Biochemist: The target is a DUF4037 domain-containing protein from an unclassified Ktedonobacter, possibly just one domain of it.

Target sequence: MIHQWQQQAHLYPDALSVAVINRHALIDHFWRWEMLLHRQQNLMLLYHTFSQVQMKVLHVLLGINHVYFFGFKWLDVVEHRLSIAPAGLSDRLRQVYQTEPVAGAQQLAALVEETYDLVEQHVPGVDVDRLRRIFRYRRPSWEQSPPV

Starting minibinder: GLFDFFEDMVEEVAERTGVDIKDIAEALLNEAKDADLDDPEEIKDVVHDTFLDLMKAVDTNKEVKKVADVAEDIFDELDEFLKNQ

Folding the sequences together gives this model.
Amino acid sequence: MIHQWQQQAHLYPDALSVAVINRHALIDHFWRWEMLLHRQQNLMLLYHTFSQVQMKVLHVLLGINHVYFFGFKWLDVVEHRLSIAPAGLSDRLRQVYQTEPVAGAQQLAALVEETYDLVEQHVPGVDVDRLRRIFRYRRPSWEQSPPV
Amino acid sequence: GLFDFFEDMVEEVAERTGVDIKDIAEALLNEAKDADLDDPEEIKDVVHDTFLDLMKAVDTNKEVKKVADVAEDIFDELDEFLKNQ
Repeated sequence: MIHQWQQQAHLYPDALSVAVINRHALIDHFWRWEMLLHRQQNLMLLYHTFSQVQMKVLHVLLGINHVYFFGFKWLDVVEHRLSIAPAGLSDRLRQVYQTEPVAGAQQLAALVEETYDLVEQHVPGVDVDRLRRIFRYRRPSWEQSPPV
Repeated sequence: GLFDFFEDMVEEVAERTGVDIKDIAEALLNEAKDADLDDPEEIKDVVHDTFLDLMKAVDTNKEVKKVADVAEDIFDELDEFLKNQ
């Protein structure tokens, strides 16, 4: 009985991969970090935004790799299961918080773009062009920031 | 004034994107309810966030692009409106 349930829990069909990615890959409001940093000086919401985006990236990578979510408390375990992932993932996730916020935002945007590249390459049921367009949508009159 | 701008915006977006006018109005109202509408930057944020809500509500990149094209034109009109206040 227990072994049958464990075996069923390890099955991860392609349709689940598409569903998980469609649920988590939508990233909006990323470019709000410019206002949070430069106008509002609200570092709490700035780093909350970064963390939310990183959680989405990790859930998408789990979907690409057909790995069930079991929490991100054990990032070393998660990383070991992600054979399809951006190079240097663990270090790059950490570096977002160990550098200036502008550089951190740029590094995180690069991770998002690479994650979308991997979805496009490996998961044909996902409209990556739509996801990328929403991710890149910025308010036209925000302060200048580096291109992503 | 501003509410006339919003009414014109909602009608133009509905016509050009095919999104239900009621859904556009609900999104705009939801974003505006906690905003300081005397602050031009908050007005811009309300409009921006409304368009993000609409982009998330449509299913395809083609539809998102259509909403984004309308948003670009609306922001040009908003900038002009705010300069004339």

Structural biologist: Every structure and outcome here comes from computation, with no affinity measured.

Biochemist: The first step is Lys44Gln, in the binder's third helix. What happens?

Structural biologist: Predicted binding is reduced. Lysine lies against the target's Arg139. Glutamine keeps that contact and adds Trp142, but binder Leu52 loses the target's His29, which may offset the gain. The starting design remains the parent.

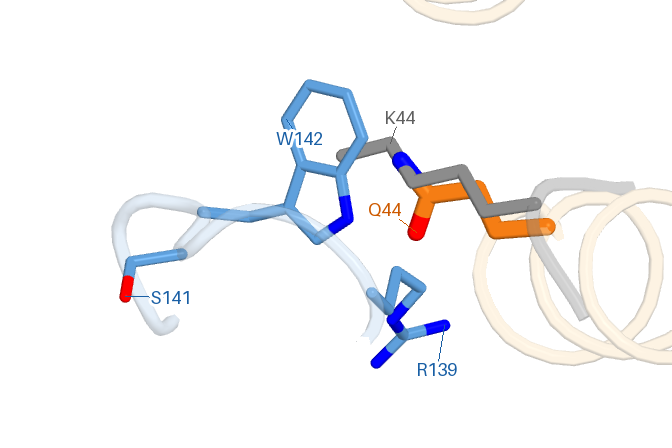
Lys44Gln beside target Arg139 and Trp142, with the old side chain gray, the new one orange and target residues blue. The close-ups each come from a single predicted structure, whose polar contacts are dashed; a bond that most other predictions lack is treated as absent in the text.

Biochemist: What about Phe75Leu, in the fourth helix?

Structural biologist: That is predicted to impair binding, so it is dropped. The phenylalanine rests on the target's Arg139 and Pro140, while leucine loses both and only grazes Tyr137. Probably it is too short to replace the ring.

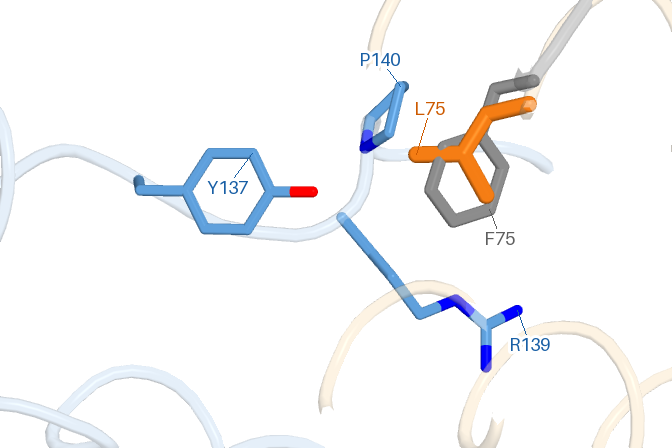
Phe75Leu with target Tyr137, Arg139 and Pro140.

Biochemist: And Phe75Tyr?

Structural biologist: Predicted binding is essentially unchanged, and the parent keeps phenylalanine. Tyrosine stays against the target's Pro140, though not Arg139. An aromatic ring seems to suit this spot, with no evident benefit from the hydroxyl.

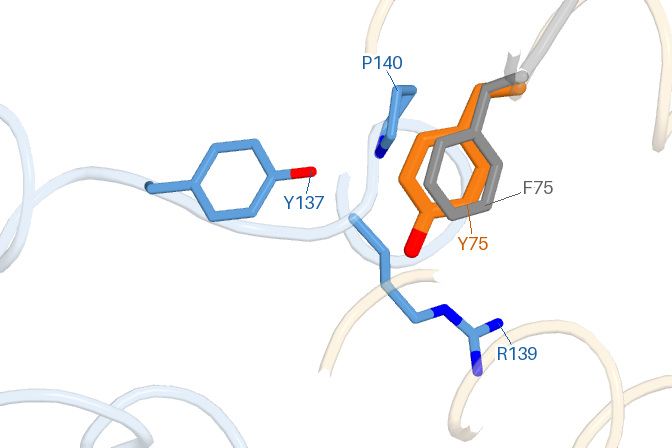
Phe75Tyr near target Tyr137, Arg139 and Pro140.

Biochemist: How does Met55Lys/Lys56Ile/Phe75Met fare?

Structural biologist: It is predicted to diminish binding sharply and is discarded. No reliable placement emerges, so the new contacts are unknown. In the parent, Met55 touches the target's Tyr137, Lys56 forms a salt bridge with its Asp28, and Phe75 supplies the ring. Any of these replacements could contribute.

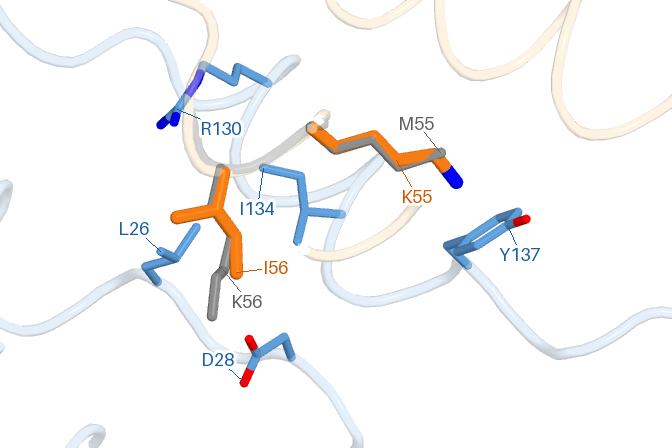
Lys56Ile and Met55Lys laid onto the parent's pose, with target Leu26, Asp28, Arg130, Ile134 and Tyr137.

Biochemist: Next is Asn61Gly, early in the fourth helix.

Structural biologist: Predicted binding is improved, and this becomes the parent. Asparagine touches the target's Asp129 and Arg130 and hydrogen-bonds to Arg133. Glycine keeps only the backbone hydrogen bond to target Asp127. Lost contacts don't explain a gain, though removing the side chain might let the helix settle more comfortably.

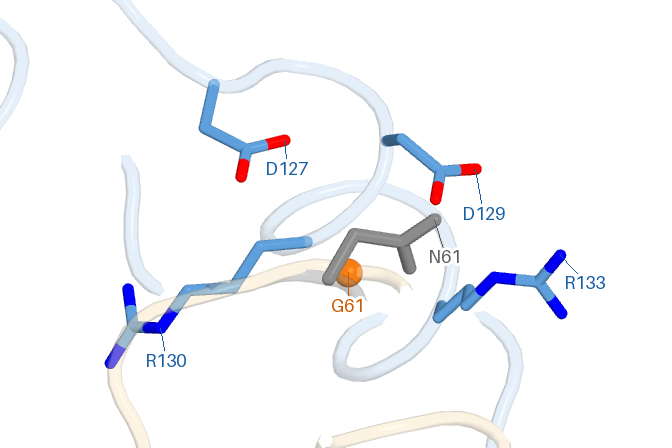
Asn61Gly with target Asp127, Asp129, Arg130 and Arg133.

Biochemist: Further along that helix, what does Val64Phe do?

Structural biologist: It is expected to hurt badly. Valine nestles among the target's Arg130, Arg133 and Ile134, while phenylalanine reaches only Arg133. Binder Val58 and Gly61 lose their backbone hydrogen bonds to the target, and Lys65 loses its contact. The ring probably wedges the surfaces apart, so valine stays.

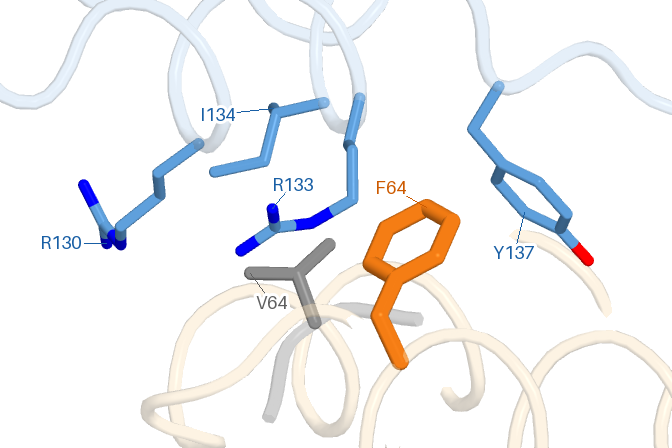
Val64Phe among target Arg130, Arg133, Ile134 and Tyr137.

Biochemist: And Val64Ala?

Structural biologist: Predicted binding is again greatly reduced. Alanine merely brushes the target's Arg133, although binder Met55 now touches that arginine. With larger and smaller side chains both faring poorly, the site appears to need a close fit, and valine is retained.

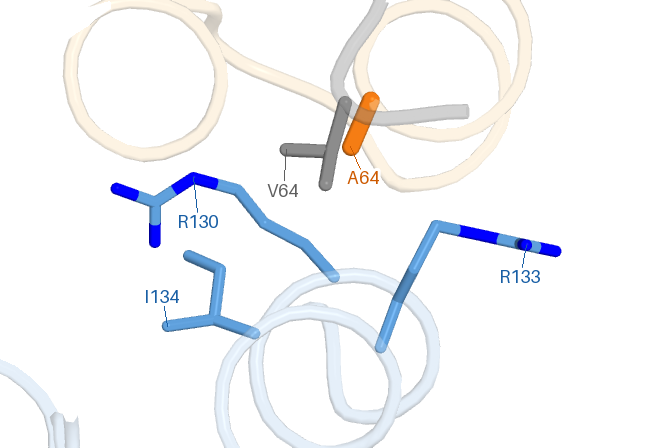
Val64Ala with target Arg130, Arg133 and Ile134.

Biochemist: What comes of Glu42Ile/Lys44Met/Lys56Ser, in the third helix?

Structural biologist: Predicted binding is about the same, so the parent stands. Position 42 has no lasting target contact either way. Met44 keeps the parent's contacts with target Arg139 and Trp142 while removing a positive charge near that arginine. Ser56 trades the salt bridge to target Asp28 for a hydrogen bond. Elsewhere, contacts form with the target's Trp31 and Trp142 while others disappear, so gains and losses may cancel.

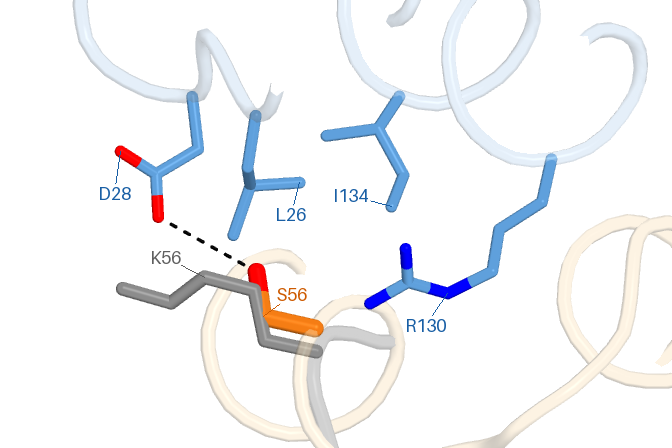
Lys56Ser near target Leu26, Asp28, Arg130 and Ile134.

Biochemist: Then Asp45Gly/Leu52Gln/Phe75Met?

Structural biologist: The set is predicted to impair binding severely and is dropped. The parent's Asp45 forms salt bridges with target Arg39 and Arg139, and its Leu52 lies against Asp28, His29 and Tyr137. The variant sits differently, with Gln52 at the target's Tyr68 and Phe70, and Met75 at Phe70 and Trp74. Losing charge pairing and hydrophobic contacts together may undo the original arrangement.

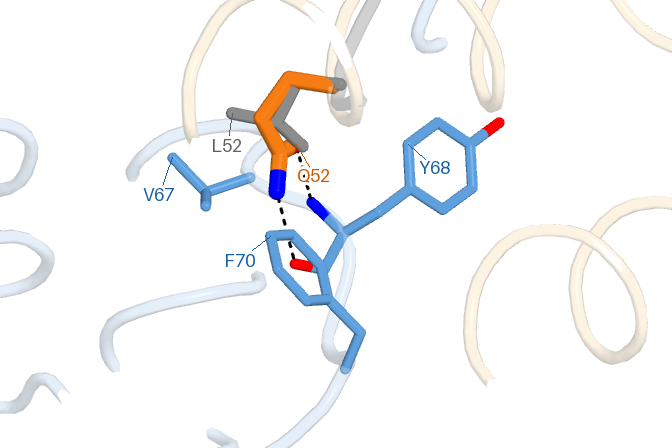
Leu52Gln with the parent laid onto the variant's pose, beside target Val67, Tyr68 and Phe70.

Biochemist: What about Lys44Arg/Val64Thr/Phe75Leu?

Structural biologist: Predicted binding is much reduced, and the parent stays. Arg44 still puts positive charge near target Arg139, Thr64 retains only the Arg133 contact, and Leu75 again just skims Tyr137. Threonine is about valine's size, so its polarity may matter, but this combination cannot isolate that.

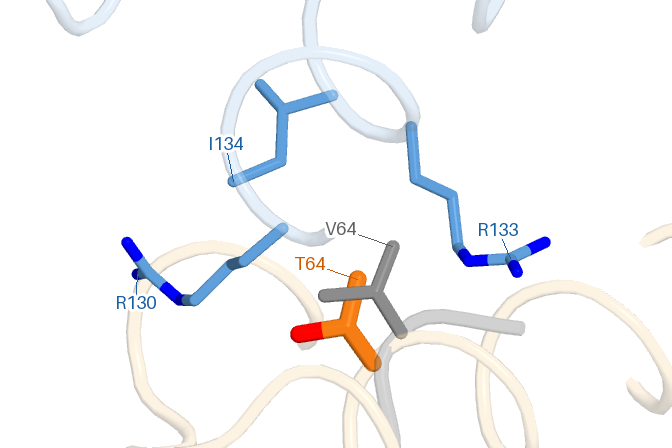
Val64Thr with target Arg130, Arg133 and Ile134.

Biochemist: And Glu41Met/Leu52Phe/Lys56Ile?

Structural biologist: These are expected to hurt greatly, and none is kept. Met41 touches the target's Trp142 but gives up glutamate's salt bridges to Arg39 and Arg139. Phe52 reaches target Trp31 and Ile134, while Ile56 cannot pair with Asp28. Binder Asp49 also loses its salt bridge to target Arg32. The added hydrophobic contact apparently cannot make up for the lost charge pairs.

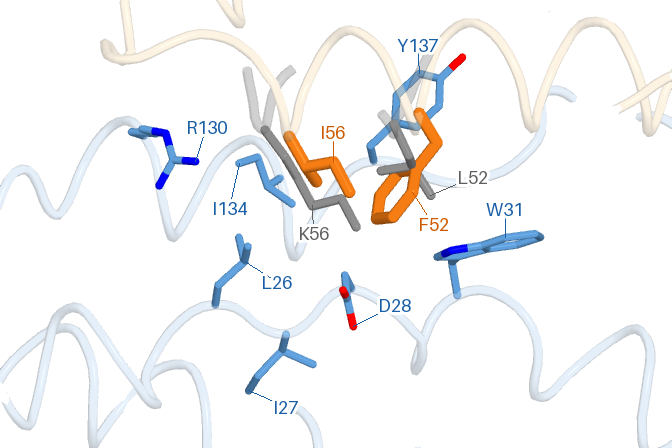
Leu52Phe and Lys56Ile with target Leu26, Asp28, Trp31, Arg130, Ile134 and Tyr137.

Biochemist: What does Thr60Gln do, in the loop between those helices?

Structural biologist: It is predicted to diminish binding, so threonine stays. Both side chains make only glancing contact with the target's Asp127 and Arg130, which leaves the result unexplained.

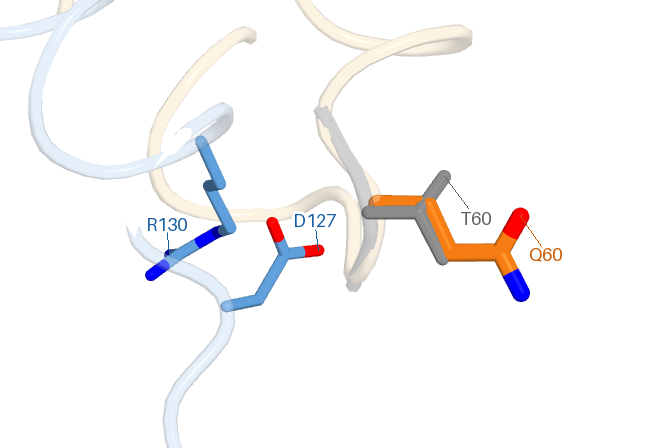
Thr60Gln near target Asp127 and Arg130.

Biochemist: And Lys65Val, in the fourth helix?

Structural biologist: Predicted binding is sharply reduced, and lysine is kept. Either residue touches the target's Arg133, so the contacts offer no explanation. One possibility is that valine, branched close to the backbone, suits a helix less well.

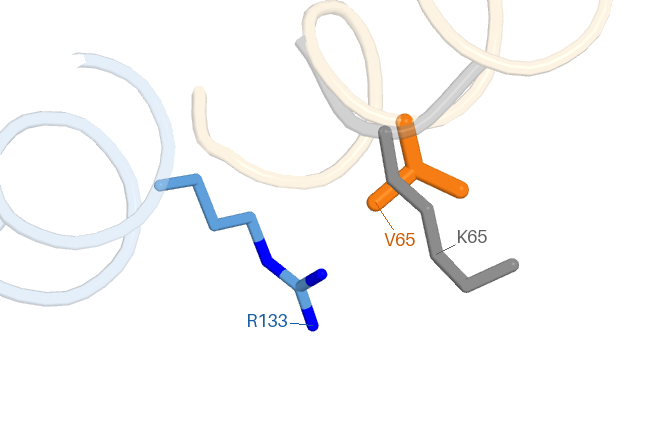
Lys65Val beside target Arg133.

Biochemist: How about Glu42Asp/Val58Ile/Phe75Leu?

Structural biologist: That is expected to hurt and is set aside. Position 42 still makes no stable contact, and Ile58 preserves the loop's backbone hydrogen bond to target Arg130. Leu75 loses the target's Arg139, Pro140 and Trp142, and binder Val64 loses Ile134. The outcome resembles Phe75Leu alone, though the other replacements may contribute.

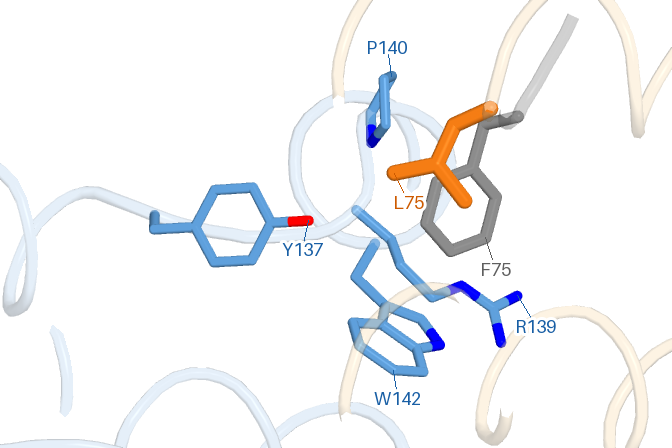
Phe75Leu with target Tyr137, Arg139, Pro140 and Trp142.

Biochemist: What happens with Asp45Trp/Phe51Leu/Asp79Ser?

Structural biologist: Predicted binding is heavily reduced, and the parent stands. The variant cannot be placed with confidence. The parent's Phe51 touches target Tyr137, and its Asp79 touches Trp142. Putting bulky, uncharged tryptophan where Asp45 pairs with the target's arginines is a plausible cause, but it is not isolated.

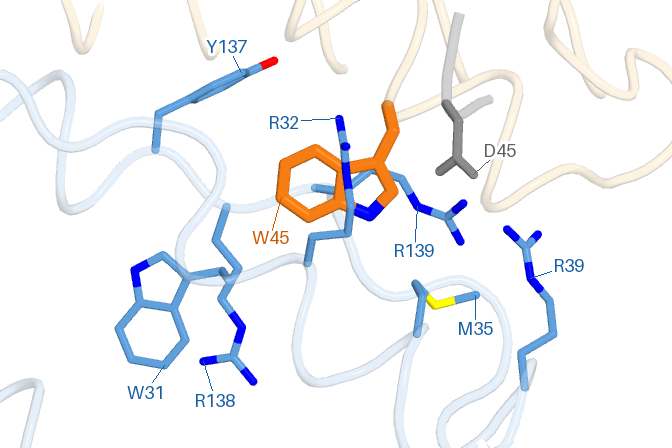
Asp45Trp laid onto the parent's pose, with target Trp31, Arg32, Met35, Arg39 and Arg139.

Biochemist: And Leu52Phe by itself?

Structural biologist: It is predicted to impair binding, so leucine stays. The ring gains the target's Trp31 and Ile134 but loses His29. Binder Asp49 again loses its salt bridge to target Arg32, and binder Phe51 leaves Tyr137. The extra bulk seems to disturb neighboring contacts.

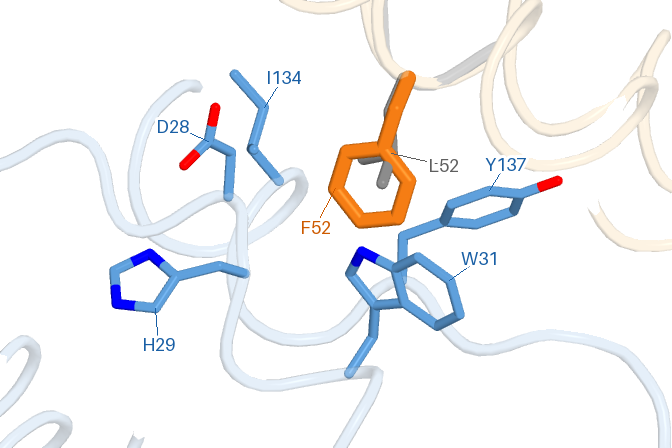
Leu52Phe among target Asp28, His29, Trp31, Ile134 and Tyr137.

Biochemist: Back in the loop, what about Asp59Ser?

Structural biologist: Predicted binding is effectively unchanged, and the parent keeps aspartate. Both residues sit at the fringe of the target's Asp127 and Arg130, so this negative charge seems to contribute little.

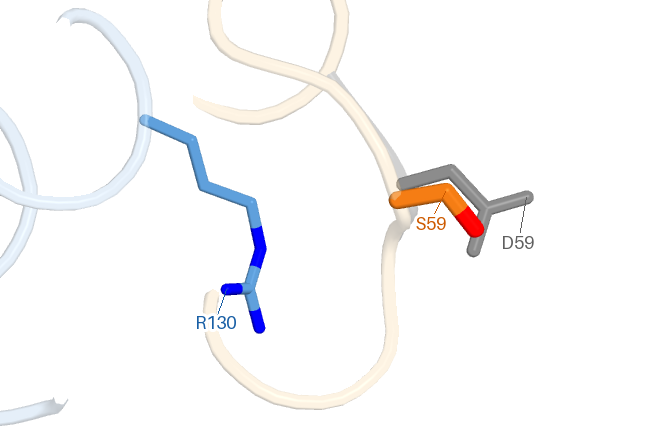
Asp59Ser near target Arg130.

Biochemist: What does Lys44Gln/Phe51Met/Asp79Phe give?

Structural biologist: It is predicted to boost binding, and all three replacements enter the parent. Gln44 hydrogen-bonds to target Arg139, where lysine brought a like charge. Met51 has only slight contact with target Tyr137. Phe79 sets an aromatic ring against the target's Trp142, plausibly a better partner than aspartate, and binder Leu82 joins it. No single replacement can take the credit, especially as Lys44Gln alone reduces predicted binding in the starting design.

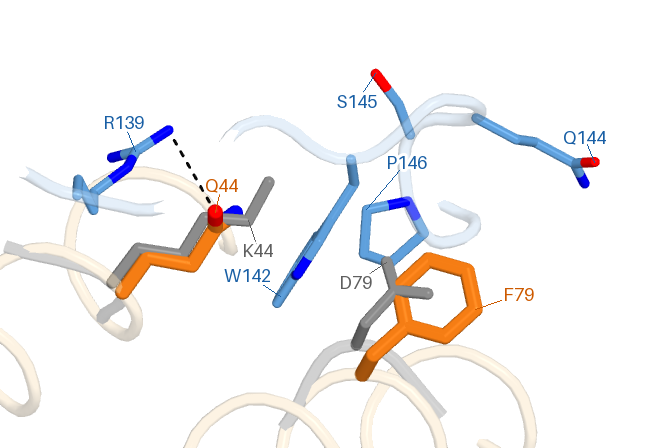
Lys44Gln and Asp79Phe with target Arg139, Trp142 and Pro146.

Biochemist: And Phe75Lys?

Structural biologist: That is expected to hurt considerably and is dropped. Lysine touches the target's Pro140 but loses Arg139, while binder Asp49 loses His29 and Leu82 loses Trp142. Tyrosine also touches only Pro140 yet is tolerated, so the missing ring or the positive charge near Arg139 is the likelier problem.

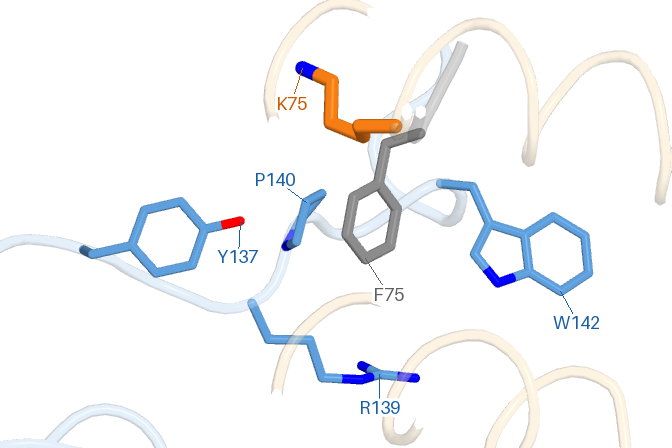
Phe75Lys with target Tyr137, Arg139, Pro140 and Trp142.

Biochemist: Which design is best overall?

Structural biologist: The one carrying Lys44Gln/Phe51Met/Asn61Gly/Asp79Phe. Its predicted binding is greatly improved over the start, and its interface is modelled with confidence.

Final sequence: GLFDFFEDMVEEVAERTGVDIKDIAEALLNEAKDADLDDPEEIQDVVHDTMLDLMKAVDTGKEVKKVADVAEDIFDELFEFLKNQ

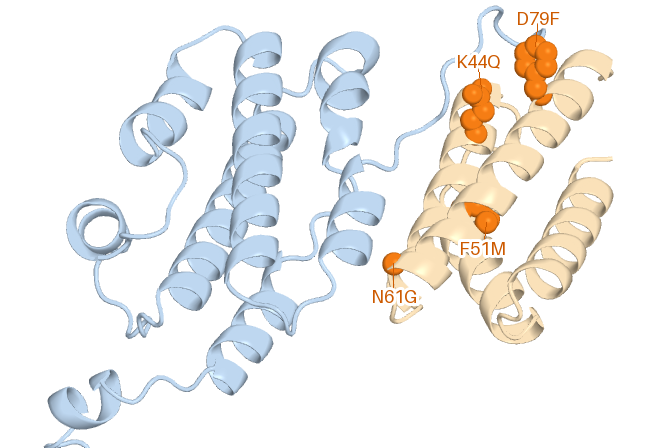
The whole final complex, with the target pale blue, the binder pale orange and side chains that differ from the start as orange spheres.

Biochemist: So what does this target want from a binder?

Structural biologist: The predictions favor acidic residues on the binder's third helix facing the target's arginines: Glu41 and Asp45 for Arg39 and Arg139, and Asp49 for Arg32, though none is varied alone. Along that helix, binder His48 and Met55 cover target Tyr137, Leu52 fits by Asp28 and His29 better than phenylalanine, and Lys56 pairs with Asp28. The binder's backbone at 58 and 61 hydrogen-bonds to target Arg130 and Asp127.

On the fourth helix, they favor glycine at 61, valine at 64, lysine over valine at 65, and phenylalanine or tyrosine at 75, against the target's Pro140. Phe79 against target Trp142 and Gln44 beside target Arg139 are favored as part of a set with Met51.

They disfavor enlarging or shrinking Val64, putting leucine or lysine at 75, glutamine at 60, and combinations that remove the acid at 41 or 45. Extra contacts alone are a poor guide, since a replacement can gain some while costing its neighbors theirs.